The target is a lipocalin-like domain-containing protein from Methylocystaceae.

Target sequence: MFASHRACVSEIERQYADDQRRIAEKTVEADGSSRETSLETSGIERTGTNDVRYQATIWYHHGRVRTDLGKIETSHSFETRLQECKGAMLHMSGETGYTLSTFEPWKKSAP

Starting nanobody, numbered sequentially along its chain: DVQLQASGGGSVQAGGSLRLSCVASQNLSRFVIVGWYRQVPGSQRERVALIGLKKAIYAGSVEGRFTISRDNAKNSIYLQMNNLKPEDSAVYYCRAKGSEEYWGQGTQVTVSS

Predicted starting complex, target first:
């Protein structure tokens, strides 16, 4: 519980800033492997007079070369964020998980 | 509590198209990740497509043929299925996850060769 609506919103703002710091542009290694972290969100939104919502997905992408398939396999995982201030009451939920792998042709001379 | 109502299934010839719909009884914007899964008898339910706010991820077997979308204003999740194949035949389930996990009742898709 927070002392005020403003204090509750400040906590959401801290979480949003922390999530933004997780963003990492895609890097590709010499062996063709790759990593990327992205943040998908509409930001912090007012949903009523004393109601604020922050929802986001942090996407983690890890690519590896599958020489047995001649492809780059990208594993996708995520962490979700749903935080709401209703007055001074913070409601939080979220999940982590692996999702689908995606595949694309591999070009051996990648950097 | 939230109810998800799936519809739009049916029988279609191979190469045909279907559009699945899933309507949530409450504000869909409460759910960060929504998606479609499918199951054939005797197999585990498999992920078909997931969508966050705008970013969608697909199973390799459907990529390029299926498109997931969400319309929070209409509390709806859609799956456009093009160039359907017999192996796409399954019961399709929508899913929404927030603090709790909710599943639709399923809609049957049958693709004839």
């Amino acid at each position: 519980m927070f002392a005020s609506h403003r204090a509750c919103v400040s906590e959401i703002e801290r979480q949003y800033a922390d999530d933004q710091r997780r963003i990492a542009e895609k890097t590709v290694e010499a062996d063709g492997s790759s990593r990327e972290t992205s943040l998908e969100t509409s930001g912090i939104e007012r949903t009523g007079t004393n109601d604020v919502r922050y929802q986001a997905t942090i996407w983690y992408h890890h690519g590896r070369v599958r020489t047995d398939l001649g492809k780059i396999e990208t594993s996708h995982s995520f962490e979700t964020r749903l935080q709401e201030c209703k007055g001074a009451m913070l409601h939080m939920s979220g999940e982590t998980g692996y999702t689908l792998s995606t595949f694309e042709p591999w070009k051996k001379s990648a950097p | 509590d939230v109810q998800l109502q799936a519809s739009g299934g049916g029988s279609v010839q191979a190469g045909g198209s279907l559009r699945l719909s899933c309507v949530a009884s409450q504000n869909l914007s409460r759910f960060v990740i929504v998606g479609w899964y499918r199951q054939v008898p005797g197999s585990q339910r498999e992920r078909v497509a997931l969508i966050g706010l705008k970013k969608a991820i697909y199973a390799g077997s459907v990529e390029g043929r299926f498109t997931i979308s969400r319309d929070n204003a209409k509390n709806s999740i859609y799956l456009q299925m093009n160039n359907l194949k017999p192996e796409d035949s399954a019961v399709y389930y929508c899913r929404a996850k927030g603090s709790e996990e909710y599943w639709g009742q399923g809609t049957q898709v049958t693709v004839s060769s």

All structures and binding effects here were predicted by computation, and none was measured.

The first variant made the CDR1 edits R30S and V32T. R30 had only grazed target L82, while V32 rested on target T80. The variant was predicted to bind better and became the running best. S30 formed a backbone hydrogen bond to target Q55, and T32 hydrogen-bonded to Q55 while staying against T80. Threonine adds a hydroxyl to a valine-like shape, which probably suited this polar patch, though either edit could have helped.

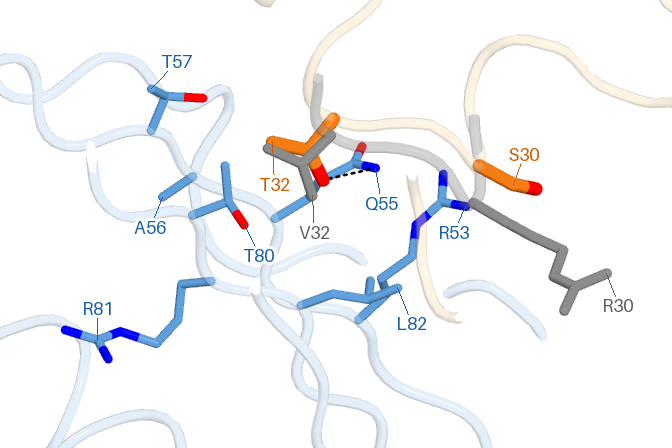
V32T and R30S near target Q55, T80 and L82, with old side chains in gray, new ones in orange and target residues in blue. Here and below, any dashes link polar atoms that lie close in one sampled model; a bond that most other predictions lack is treated as absent in the text.

Next, S30R replaced the serine whose backbone bonded to target Q55, and G98L changed a CDR3 glycine that brushed target S93. The pair was expected to enhance affinity and was carried forward. R30 now lay against target L82 and formed a salt bridge with E84, perhaps outweighing repulsion from nearby target R53. L98 made only light contact, and binder I33 gained contact with target T57.

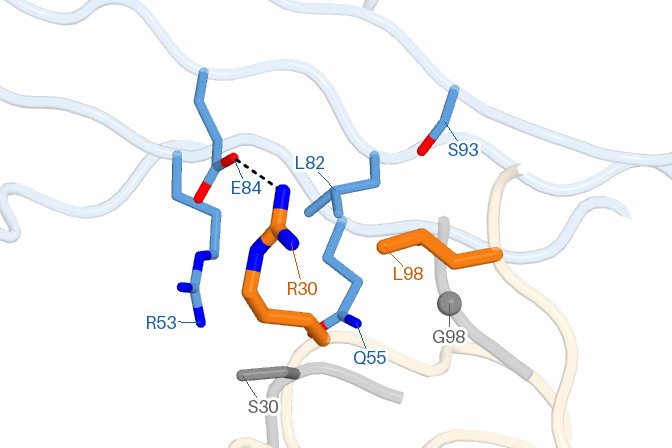
S30R and G98L near target R53, L82, E84 and S93.

In CDR2, G52F was combined with L53I. G52 lay just within reach of target E40 and W59, while L53 made a backbone hydrogen bond to E40 and leaned on target E40, T41 and Q55. By the model, this variant was far less likely to bind. It could not be placed reliably on the target, possibly because a phenyl ring did not fit where glycine had been.

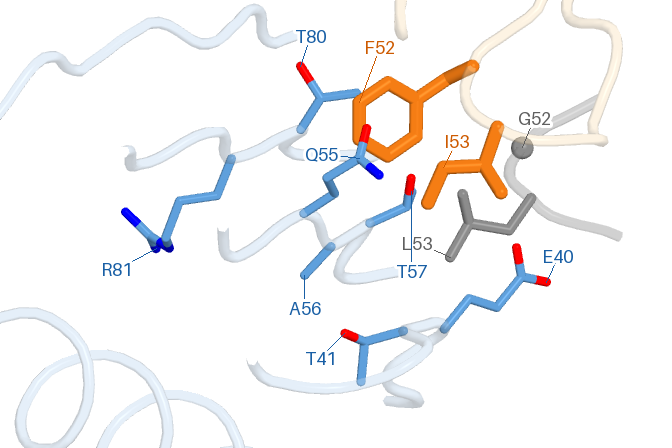
G52F and L53I near target E40, T41 and Q55.

R30M, G52I and K54R altered the arginine paired with target E84, the glycine near target W59, and a CDR2 lysine with a backbone bond to target E40. Predicted binding was much worse, with no dependable placement. Methionine cannot form a salt bridge and isoleucine may have crowded CDR2, but their effects could not be separated.

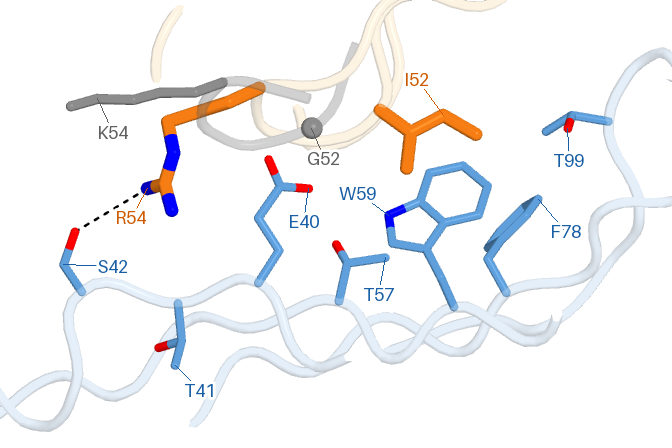
G52I and K54R near target E40, T57 and W59.

Another variant paired R30N, at the salt bridge to target E84, with I57L, at a CDR2 residue touching target W59, H76 and L100. It was predicted to bind about as well as the running best, which stayed in place. N30 kept contact with target L82 and hydrogen-bonded to target R53, as did the backbone of binder S29. L57 retained W59 and H76 but lost L100. The new bonds may have offset the missing salt bridge and packing.

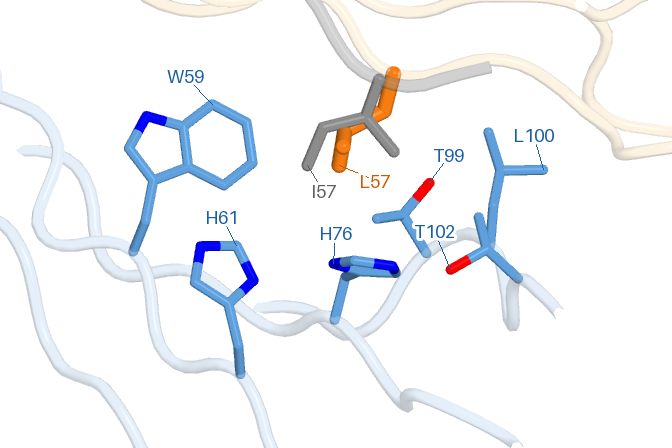
I57L near target W59, H76 and L100.

L53V and K54L changed residues whose backbones bonded to target E40, while L98G removed a side chain that skimmed target L82 and S93. Together they were predicted to weaken binding greatly. No trustworthy complex emerged, so contacts could not explain the loss, although valine may have been too short to replace the leucine.

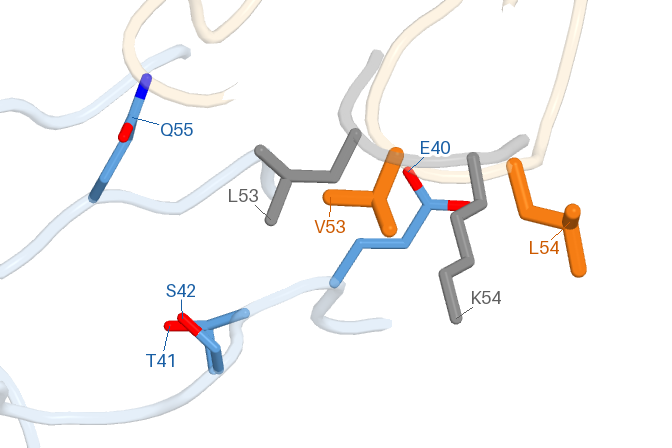
L53V and K54L near target E40, T41 and Q55.

F31W and I33N in CDR1 were tried with R95L in CDR3. F31 scarcely met target Q55, I33 sat against target T57, W59, F78 and T80, and R95 formed a salt bridge with target E95. The variant was expected to be a far weaker binder, and its position on the target was uncertain. Putting a polar amide against aromatic rings and removing a charge pair were both plausible costs.

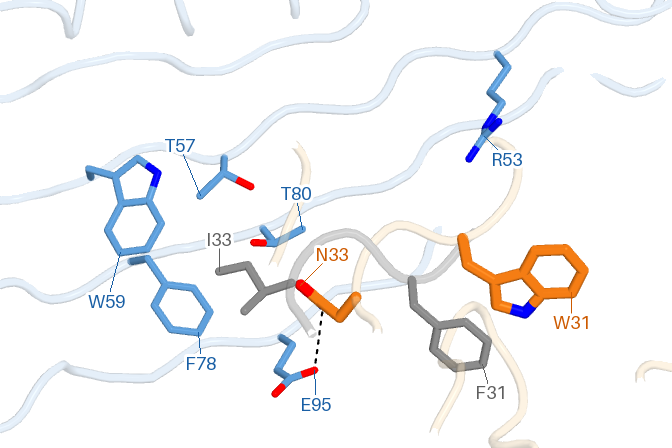
I33N and F31W near target T57, W59, F78 and T80.

The next edits were R30K, L53S and L98I. R30 had paired with target E84, L53 had covered target E40, T41 and Q55, and L98 had lightly touched target L82 and S93. The set was expected to reduce affinity sharply. K30 made backbone bonds to target R53 and Q55 but no salt bridge, and S53 kept only its backbone bond. New packing of I98 on target L82 and binder K55 on target H61 apparently could not compensate.

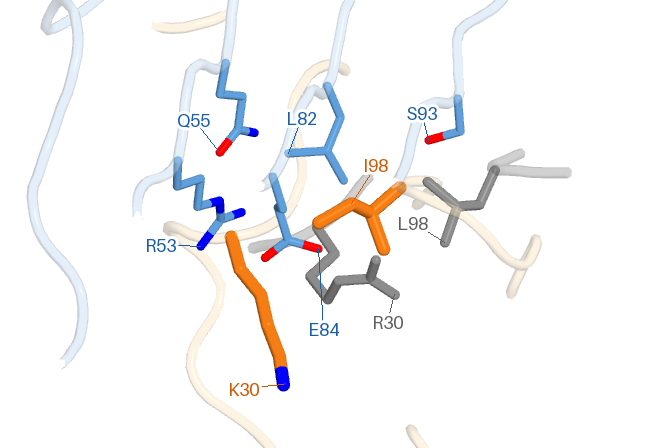
R30K and L98I near target R53, L82 and E84.

F31W and L53I were then combined, changing a ring at the fringe of target Q55 and the leucine lying across target E40, T41 and Q55. This variant was predicted to bind far worse. W31 remained peripheral, while I53 kept E40 and T41 but lost Q55. Branching closer to the backbone may have fitted poorly, but so small a contact change did not fully explain the drop.

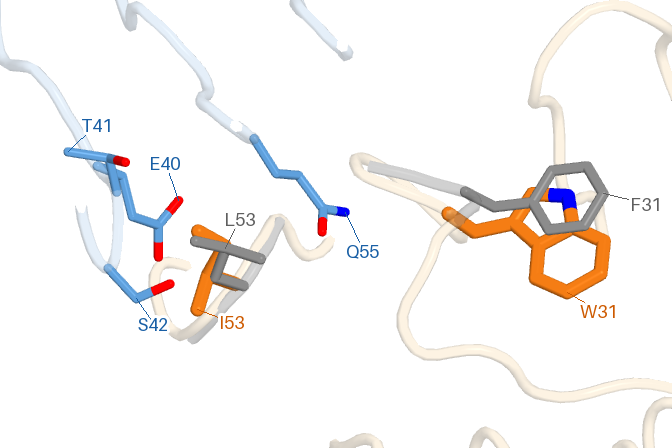
L53I and F31W near target E40, T41 and Q55.

S29K, G52R and K54R came together. S29 in CDR1 and K54 had made backbone bonds to target Q55 and E40, respectively, and G52 had sat near E40 and W59. The model made binding much less likely and gave no reliable arrangement of the complex. Although target E40 is acidic, there may have been no room for arginine at binder position 52.

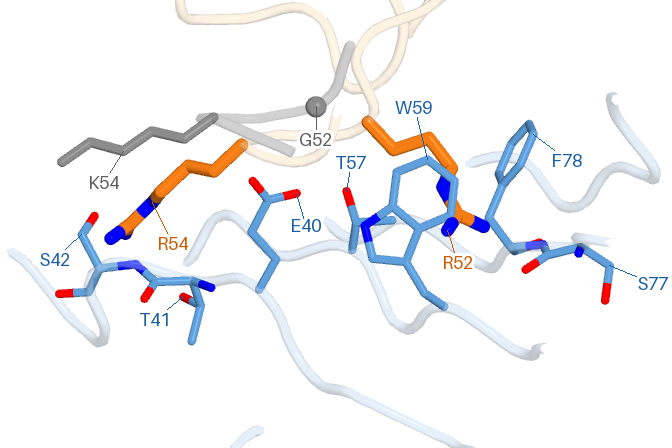
G52R and K54R, with the variant laid onto the earlier design's pose, near target E40, W59 and F78.

The following variant carried I33L, L50I and K54Y. I33 had contacted target T57, W59, F78 and T80, L50 in CDR2 had touched target T99, and K54 had offered a backbone bond to target E40. The edits were predicted to strengthen binding, and all three entered the running best. L33 kept W59, F78 and T80, I50 joined it on W59 and F78, and Y54 added packing against E40.

Elsewhere, binder T32 gained contact with target A56 and a hydrogen bond to the backbone of target R81, and binder R30 settled against target E84. Binder R47 and I57 lost contact with target L100. Fuller hydrophobic coverage of the aromatic patch was a likely benefit, though no edit was tested alone.

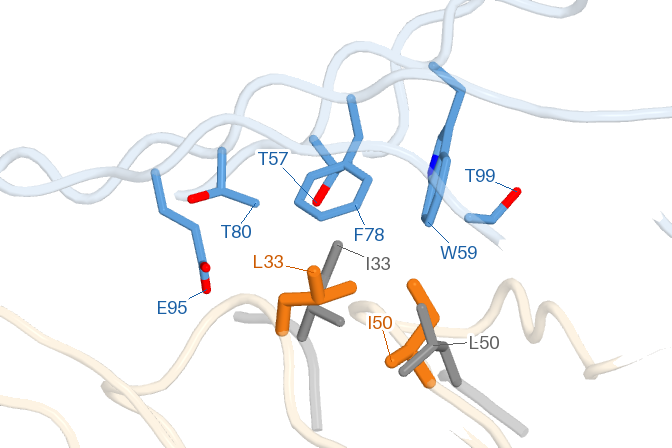
I33L and L50I near target W59, F78, T80 and T99.

K55N and K97R followed. K55 in CDR2 had lain on target W59 with a backbone bond to E40, and K97 in CDR3 had rested against target E95. The result was expected to be a much weaker binder. Yet N55 added hydrogen bonds to target E40 and H61, and R97 formed a salt bridge with E95. Binder R30 lost its packing on target L82 and E84, and the new polar contacts may not have repaid the cost of shedding water.

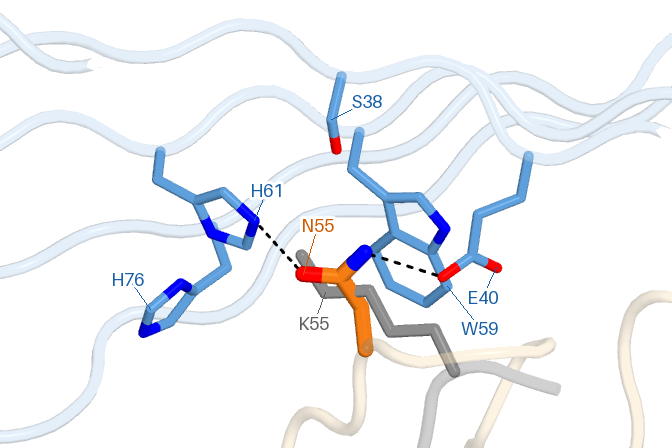
K55N near target E40, W59 and H61.

K97R was also tried with L53Y, changing the lysine beside target E95 and the leucine on target E40, T41 and Q55. Predicted affinity fell steeply, and the binder found no well-defined position. Tyrosine may have been too bulky for the leucine's site, although a cost from K97R could not be excluded.

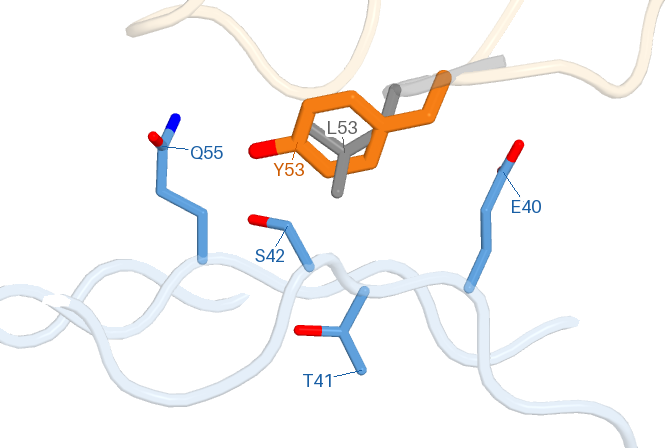
L53Y near target E40, T41, S42 and Q55.

R30G removed the side chain that met target L82 and E84, and I57L reshaped the one now touching target W59, H76 and T99. The variant was predicted to bind much worse. G30 made only faint contact, L57 lost T99, and binder S29 and T32 lost hydrogen bonds to target R53 and R81, despite some packing gains elsewhere. Since I57L had been tolerated alongside N30 in an earlier design, glycine was the likelier cause, perhaps by loosening CDR1.

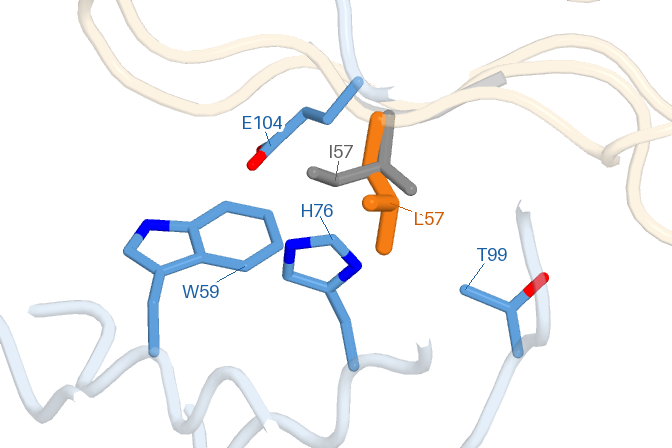
I57L near target W59, H76 and T99.

T32Q was paired with K55N. T32 had engaged target Q55, A56, T80 and R81, while K55 had contacted target E40 and W59. These edits were expected to reduce affinity greatly. The binder shifted, with Q32 holding only Q55, S29 losing its hydrogen bonds and R30 leaving target L82. New bonds from N55 to target S38, E40 and H61, and from binder E63 to target T102, did not make up for this. The longer glutamine may have displaced CDR1.

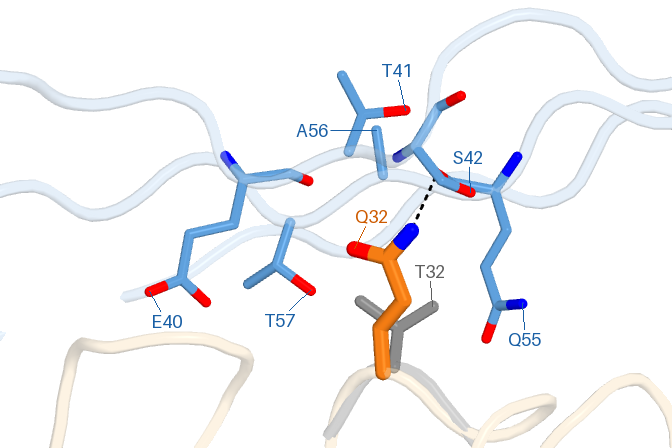
T32Q, with the old binder laid onto the new pose, near target Q55, A56 and T57.

R30G was next combined with L53F, replacing the arginine on target L82 and E84 and the leucine on target E40, T41 and Q55. By the model, the variant was far less likely to bind. G30 hardly reached the target, F53 lost Q55, and binder S29 and T32 again lost their bonds to target R53 and R81. That repetition supported the idea that glycine unsettled CDR1.

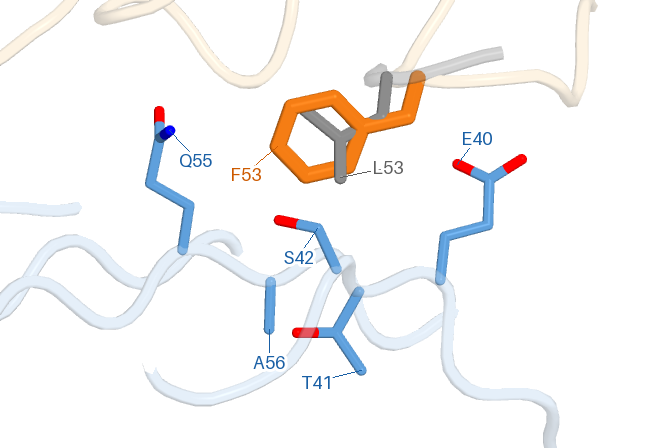
L53F near target E40, T41, Q55 and A56.

L53F, Y54T and K97T changed the leucine and tyrosine lying against target E40 and the lysine against target E95. They were predicted to weaken binding severely. F53 touched target E40 and S42, giving up T41 and Q55, while T54 and T97 hydrogen-bonded to E40 and E95, respectively. Binder T32 lost its bond to target R81. Added hydrogen bonds again seemed a poor exchange for close fit.

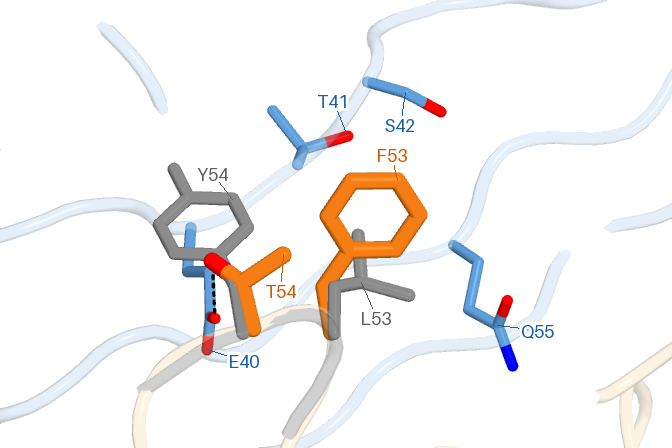
L53F and Y54T near target E40, T41 and S42.

L53F was also joined by Y58L and L98R. L53 had spanned target E40, T41 and Q55, whereas Y58 in CDR2 had only brushed target T102, and L98 target L82 and S93. This variant was expected to be a far weaker binder. F53 retained only E40. R98 lay on L82 and formed a salt bridge with target E84, while binder R30 lost its packing on both, suggesting that the arginines competed for one site.

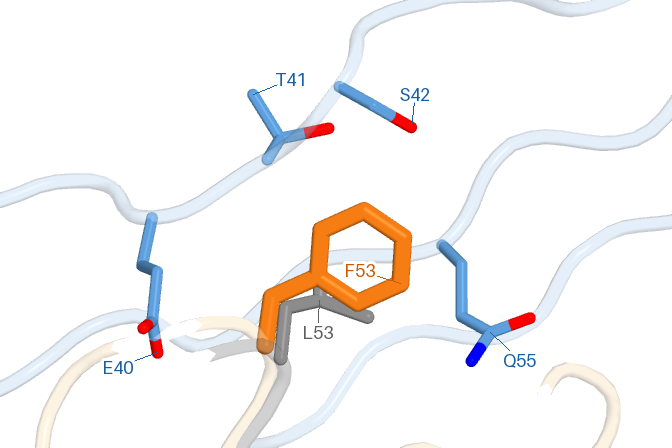
L53F near target E40, T41, S42 and Q55.

The best design overall carried V32T, I33L, L50I, K54Y and G98L, with position 30 restored to arginine. It was predicted to bind far better than the starting nanobody, with a confidently modelled interface.

Final sequence: DVQLQASGGGSVQAGGSLRLSCVASQNLSRFTLVGWYRQVPGSQRERVAIIGLYKAIYAGSVEGRFTISRDNAKNSIYLQMNNLKPEDSAVYYCRAKLSEEYWGQGTQVTVSS

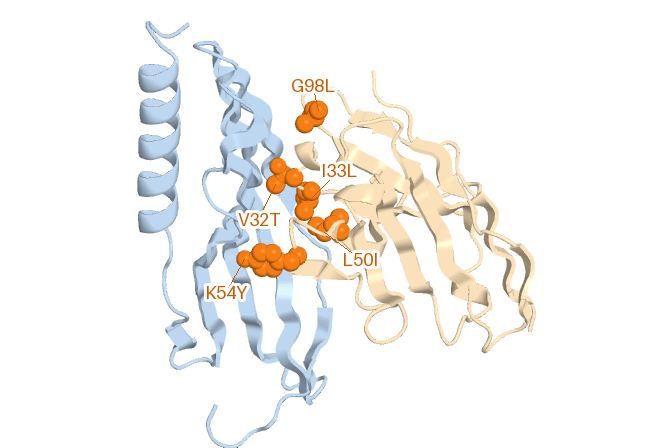
The whole final complex, with the target in pale blue, the binder in pale orange and side chains that differ from the start as orange spheres.

The predictions favored a binder that covered target W59 and F78 with aliphatic side chains: L33 and I50 on both rings, and I57 on W59. In CDR1, they favored a small hydrogen-bonding threonine at 32, between target Q55 and T80, supported by S29. Position 30 suited a polar side chain able to reach target L82 and a charged neighbor, with arginine retained and asparagine apparently tolerated. In CDR2, the backbone of residues 53 to 55 held target E40, best with leucine, tyrosine and lysine following G52. In CDR3, the basic R95 and K97 met target E95.

The predictions disfavored every variant that enlarged binder G52 or replaced L53, as well as those with glycine at 30, glutamine at 32, asparagine at 33 or 55, or arginine at 97. Those edits always came with others, so individual blame remained an inference. Overall, the predictions favored preserving loop shape and snug packing over adding polar contacts at their expense.